# Editing a minibinder against Migration and invasion enhancer 1

The target was Migration and invasion enhancer 1: MSSSGGDGAGSGGTEPGDGCGNGSGSGSERRVHIMVEYCEPCGFGATYEELASAVKEEYPDIEIESRLGGTGAFEIEINGQLVFSKLENGGFPYEKDLMEAIRRARNGEPLHKITNSRPPCVLL

The starting design was an 86-residue minibinder: DLEKAYEIIKKIFEKLGGDAEYFEKLFNRLSDEKKDKFLKWFIENAGDGVKNMHFHPIEKDGKDYLHANILAKGQPYELMIRFKDQ

Folding the sequences together gives this model.
């Protein structure tokens, strides 16, 4: 909450727009926003932070944020489209698969659901 | 030595800000077999690379489990370990 002032920090982000934005389909990178909805009481927060760090290292200009999810959730949306679901796949996502989804989104390519996951919960 | 492994886990958990007394109460609800399986798993997979651990009870299909989430060596591990039947 207290860090919301860092987003949309004034005039710097609103000046570019007219006159140069015509090439949005000709290889220019598209805006990517990632939302991760995860079960905080399950202890998935550290996994989220590790994943978010990896994303920002590879794509420093990408916005990634999280919100509280239901039990067992670790659900990833790119630009509002669900691309990964732990509830469906059973395990956490591989970083490489998320990076490929981000690459596709930046290039305006169709997003596909990631159906592969890390091994599911080990029953001992 | 599995007793040493258990003490190491408790110390790591405390260093990470965890409630070791609560963990011990949950761990003691496991059978000796399940305790040994978890400790062996920890030695083999998590060892000295642990960045985070989280433990809590969970019910699934009418059965009670210890749910463990361990971030180690840049990898997220998730385990469910059956508690003793009451």

The site on the target combined a helical patch from P41 to E50, nearby K86 and F92, and the C-terminal stretch from R118 to L124. The binder faced it mainly with three strands, the third pairing with the target's backbone near the C terminus.

All structures and binding outcomes here were computed, not measured. Each candidate was made from, and compared with, the best design so far, called the parent, and only edits that improved on it were carried forward.

## 1. E78F

E78F was predicted to bind far more weakly than the parent. On the binder's third strand, E78 had formed a salt bridge with target K86 and rested against target F44 and C121. Phenylalanine cannot pair with a charge that way, a plausible cause, but the candidate could not be placed reliably enough to read its contacts.

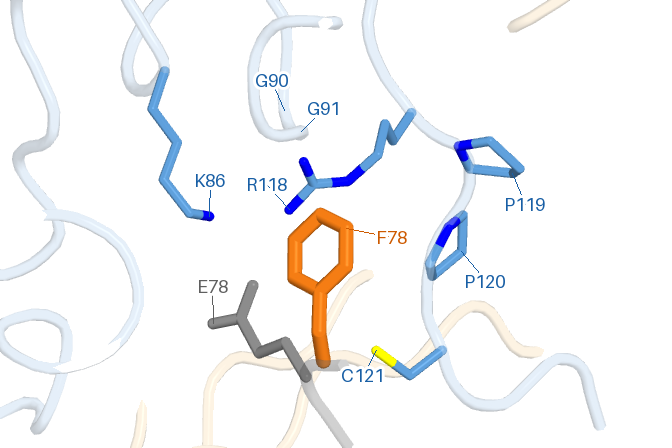
E78F near target K86 and C121, with the old side chain gray, the new one orange and target residues blue. The close-ups each come from a single predicted structure, whose polar contacts are dashed; only those that persist from model to model count as bonds in the text.

## 2. I81Y

With I81Y, predicted affinity was far lower. The third-strand isoleucine had lain against target L124. A bulky tyrosine may have fitted poorly there, though the modelled complex was too uncertain to confirm it.

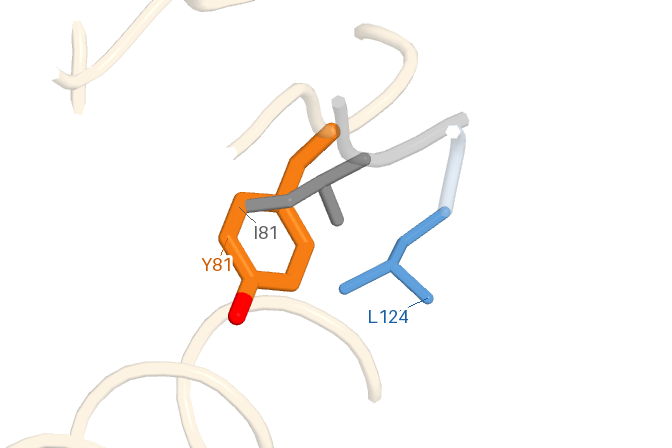
I81Y beside target L124.

## 3. H56A

H56A scored above the parent and replaced it. The first-strand histidine had touched target C42, whereas alanine made no lasting target contact. Binder N69 also lost its hydrogen bond to the target's C42 backbone. These losses do not explain the gain, but they suggest the histidine was dispensable.

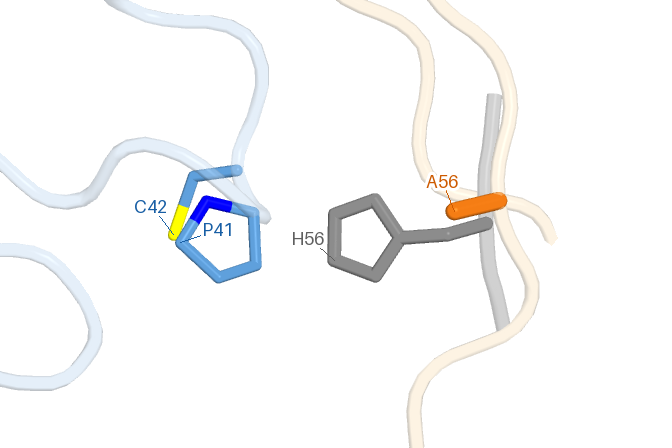
H56A near target P41 and C42.

## 4. L79A

L79A was predicted to bind more tightly and joined H56A in the parent. The third-strand leucine had contacted target L124, while alanine only grazed target C121. Binder W41 now settled against C121, and binder K34 stopped leaning on target L124. The smaller side chain may have let the target's tail sit differently.

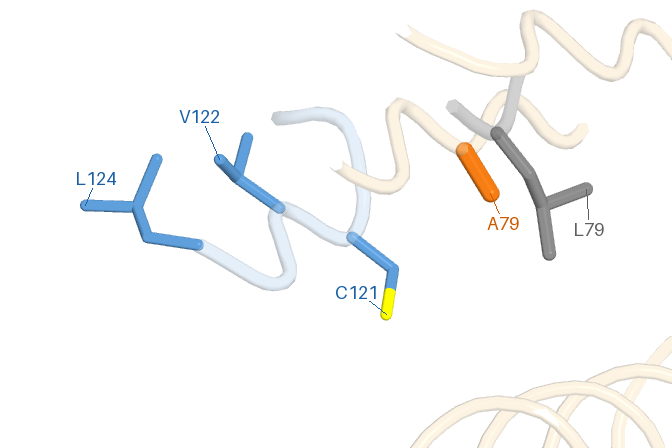
L79A with target C121, V122 and L124.

## 5. R82W

The predicted effect of R82W was negative. On the third strand, R82 had made a backbone hydrogen bond with target L123 and rested against target L124. Tryptophan lost the bond and only brushed L124, so its large ring may have disturbed the strand pairing.

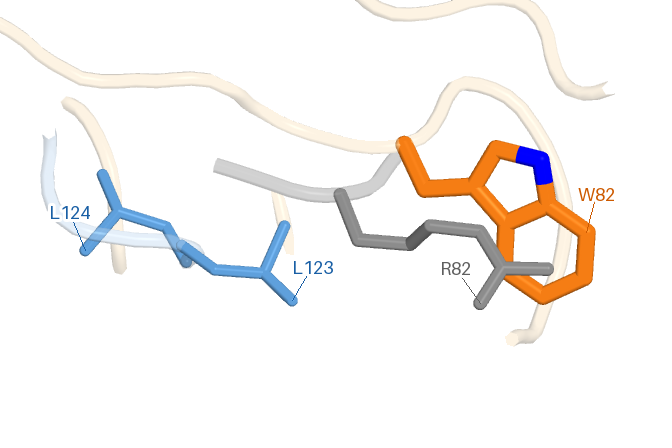
R82W alongside target L123 and L124.

## 6. P76A

P76A scored far below the parent. The third-strand proline had nestled against target T47 and F92, with its backbone hydrogen-bonded to target R118. Alanine kept only the F92 contact. Proline's ring probably both filled this space and held the backbone in a useful shape.

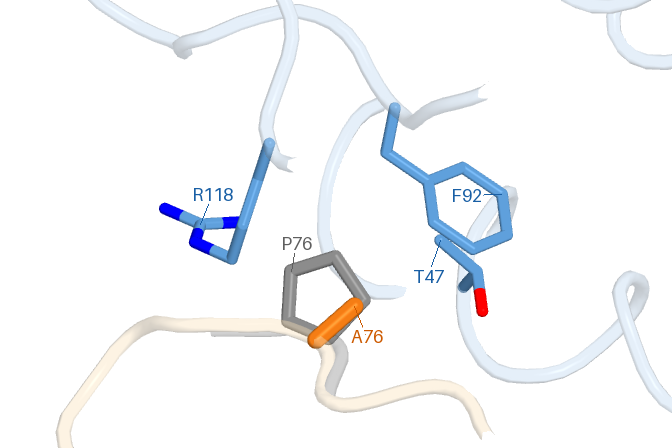
P76A among target T47, F92 and R118.

## 7. I81V

I81V left predicted affinity about the same, so the parent kept isoleucine. Both side chains lay against target L123. Valine is also branched and nonpolar, and being one carbon smaller apparently cost it little.

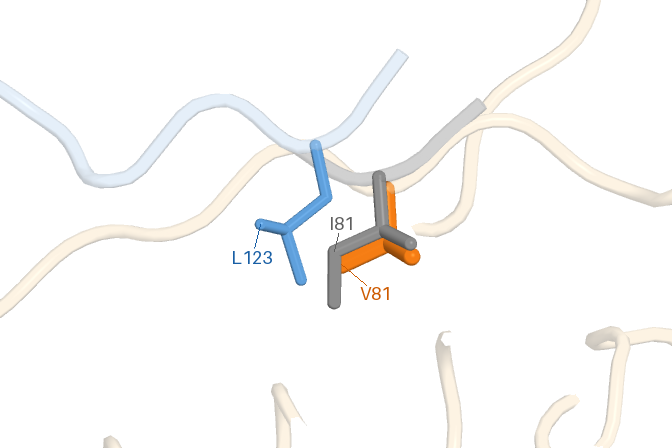
I81V next to target L123.

## 8. P76Y

The P76Y candidate was predicted to bind more weakly. Tyrosine touched target T47, F92 and R118 but lacked proline's backbone hydrogen bond to R118. The salt bridge from binder K51 to target E50 also disappeared. Covering the same surface was seemingly not enough to replace proline.

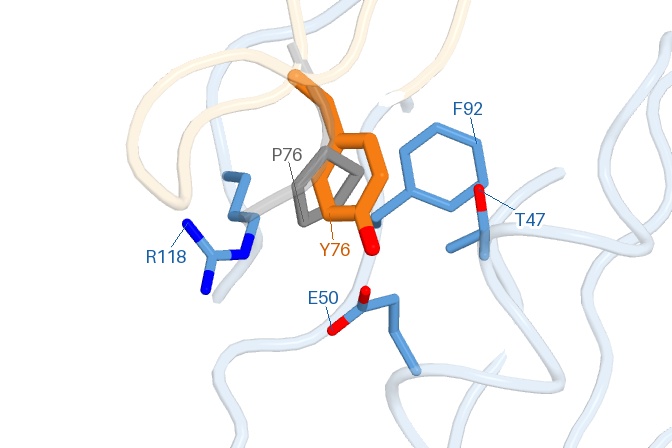
P76Y with target T47, E50, F92 and R118.

## 9. P76Q

Predicted affinity was lower with P76Q. Glutamine hydrogen-bonded to target T47 and stayed against target F92, but the backbone bond to target R118 was again missing. Every replacement for proline lost that bond. Glutamine and tyrosine may have suffered less than alanine because they still reached T47.

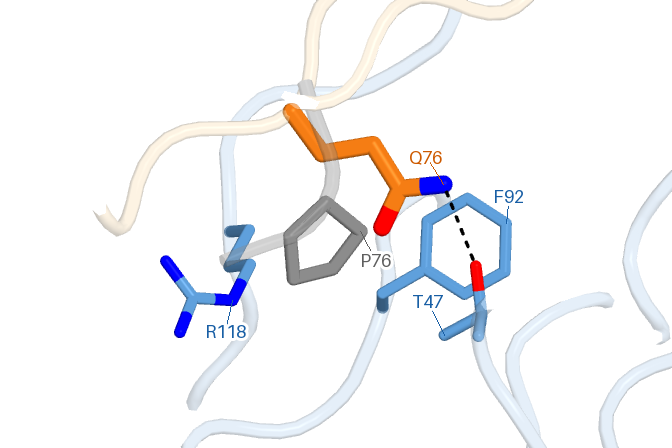
P76Q near target T47, F92 and R118.

## 10. L71R

L71R scored below the parent. The second-strand leucine had contacted target A46 and E50. Arginine gave up A46 and formed a salt bridge with E50, while binder K51 lost its own bridge to that residue. The edit appears to have exchanged one charge pair for another at the cost of nonpolar contact.

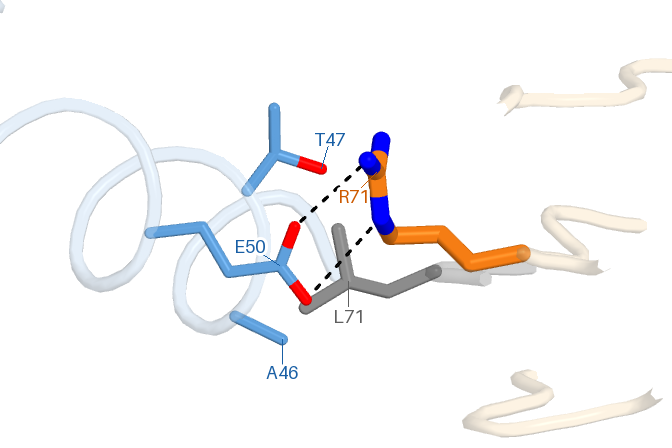
L71R facing target A46, T47 and E50.

## 11. L71M

L71M scored about level with the parent and was not kept. Methionine preserved the contacts with target A46 and E50 and added target T47, while binder P76 lost its backbone bond to target R118. A flexible nonpolar side chain seemed an adequate substitute, with gain and loss perhaps cancelling.

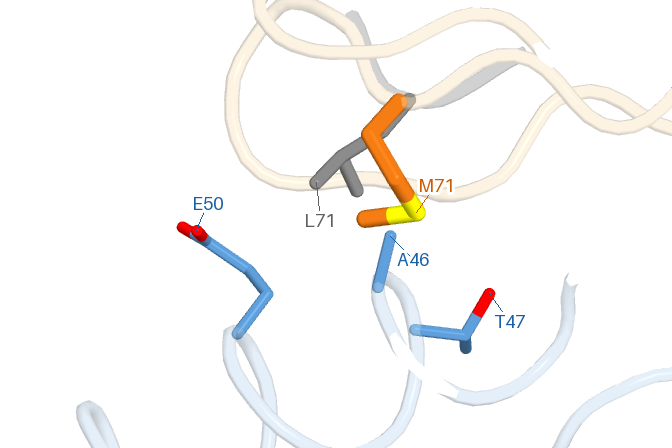
L71M beside target A46, T47 and E50.

## 12. H54N

The predicted effect of H54N was roughly neutral, and histidine stayed. On the first strand, H54 had touched target C42 and G43 and hydrogen-bonded to the C42 backbone. Asparagine's amide reproduced all this and also bonded to the backbone of target P41, without evident benefit.

Elsewhere, binder K37 left target L123 and binder W41 left target C121. The same changes accompanied several lower-scoring candidates, so they alone are a poor explanation for those results.

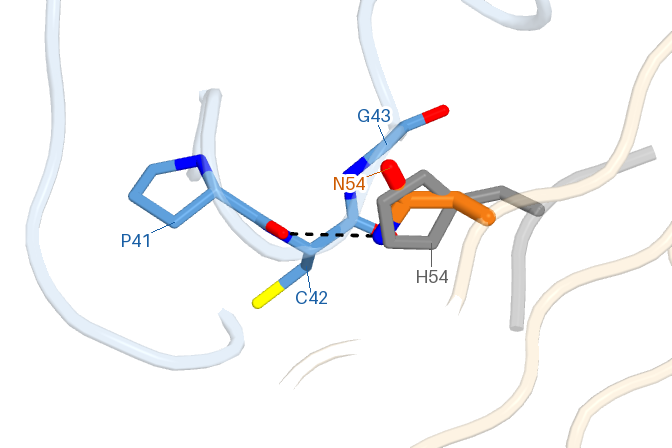
H54N with target P41, C42 and G43.

## 13. I81Y

I81Y, now made in the parent carrying H56A and L79A, was predicted to bind more weakly. Tyrosine contacted target L124 in place of isoleucine's partner, target L123. The drop was smaller than in candidate 2, but together with the valine result it suggested a preference for compact aliphatic side chains.

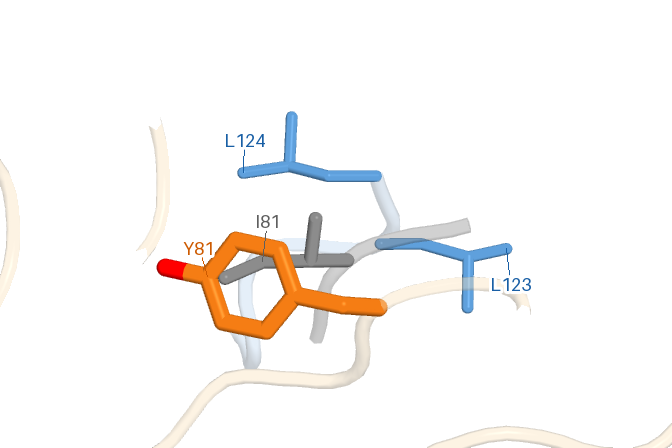
I81Y near target L123 and L124.

## 14. N52D

N52D made little difference to predicted affinity and was set aside. At this first-strand position, asparagine and aspartate both rested against target A46. Their similar shapes apparently mattered more than the added negative charge.

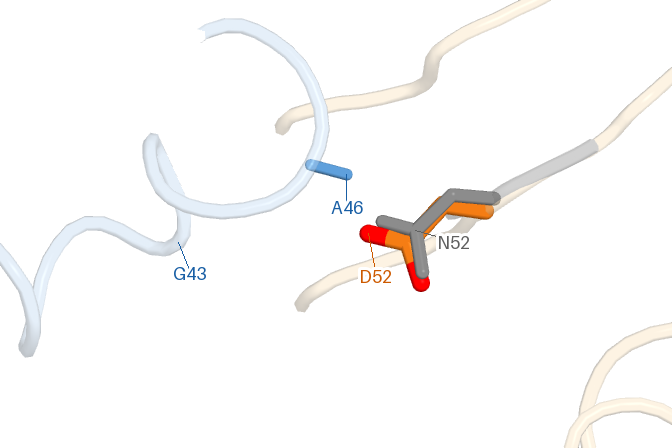
N52D beside target G43 and A46.

## 15. H54S

With H54S, the candidate scored below the parent. Serine only skimmed target C42 and G43 and lost histidine's hydrogen bond to the C42 backbone. Binder H67 picked up a bond to that backbone, but the short serine probably left too much of the patch uncovered.

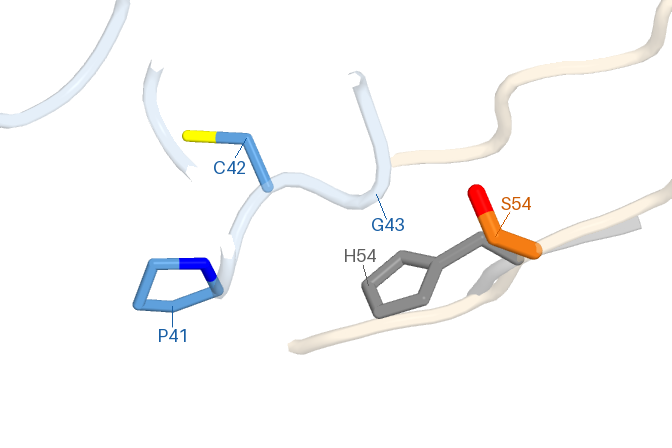
H54S facing target P41, C42 and G43.

## 16. H54Y

H54Y had a strongly negative predicted effect. Tyrosine lay across target P41, C42 and G43, hydrogen-bonding to the backbone of P41 instead of C42. Histidine and asparagine made the C42 bond, while serine and tyrosine did not, which suggests that this position needed a polar group at a particular reach. Tyrosine's bulk may have added to the penalty.

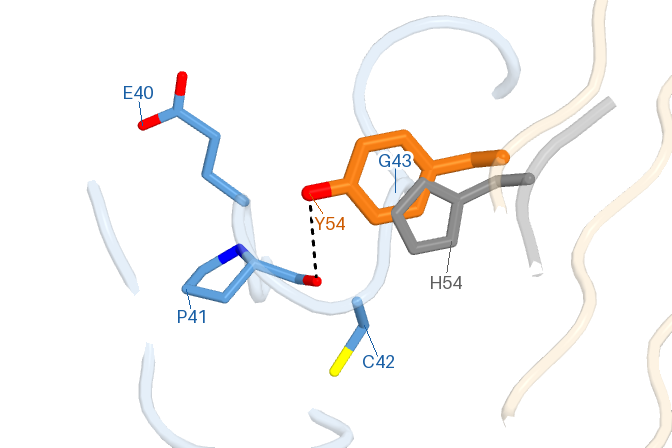
H54Y with target E40, P41, C42 and G43.

## 17. N69G

Predicted affinity was far lower with N69G. From the second strand, N69 had hydrogen-bonded to target T47 and the target's G43 backbone while touching target F44 and F92. Glycine held none of these contacts, the binder shifted on the target, and binder Q75 lost its bond to target R118. The asparagine likely served as an anchor, and glycine's flexibility may also have loosened the strand.

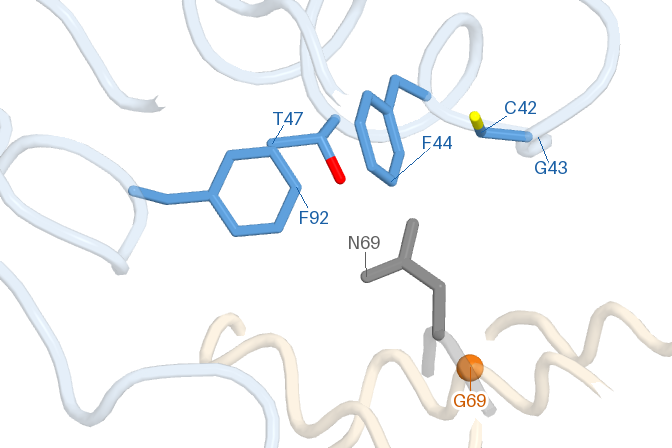
N69G among target G43, F44, T47 and F92.

## 18. N52Y

N52Y was predicted to bind more tightly and was carried forward. Tyrosine kept the contact with target A46 and added a hydrogen bond to the backbone of target G43. Its longer reach may explain the gain, since neither asparagine nor aspartate made that bond.

Other contacts moved too: binder K34 met target L123, binder L71 traded target E50 for T47, and binder N69 lost touch with target F92.

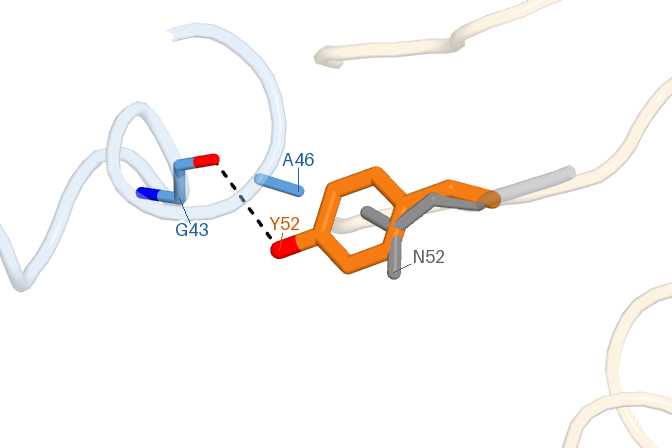
N52Y next to target G43 and A46.

## The final design

Candidate 18, carrying H56A, L79A and N52Y, was the best overall. It scored far above the starting design, and its interface was predicted with confidence.

Its sequence was: DLEKAYEIIKKIFEKLGGDAEYFEKLFNRLSDEKKDKFLKWFIENAGDGVKYMHFAPIEKDGKDYLHANILAKGQPYEAMIRFKDQ

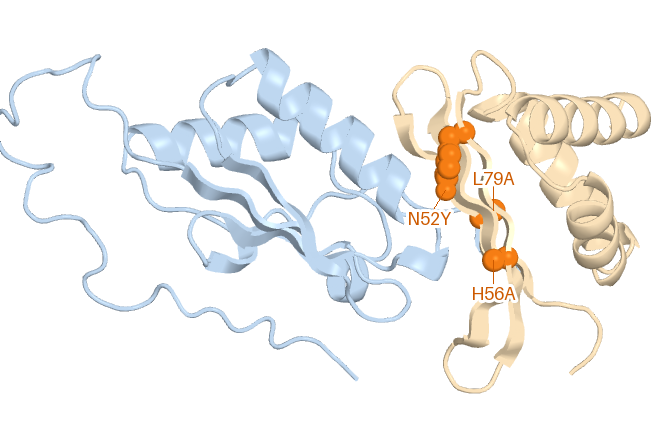
The final complex, with the target pale blue, the binder pale orange and the side chains changed by N52Y, H56A and L79A as orange spheres.

## What this target wants from a binder

Along the target's helical patch, the predictions favor polar side chains that reach its backbone: tyrosine at binder position 52 and asparagine at 69 for target G43, and histidine or asparagine at 54 for target C42. Beside target A46, they favor a nonpolar leucine or methionine at binder position 71.

On the binder's third strand, they favor proline at 76 against target T47 and F92, glutamate at 78 opposite target K86, and isoleucine or valine at 81 against target L123. The backbones of binder residues 78, 80 and 82 carry the pairing with target C121 and L123. At binder positions 56 and 79, alanine is favored over the larger starting residues, despite making little contact itself.

The predictions argue against aromatic bulk at binder positions 54, 78, 81 and 82, shrinking 54 to serine or 69 to glycine, replacing P76, and placing an arginine at 71, where it may compete with binder K51 for target E50.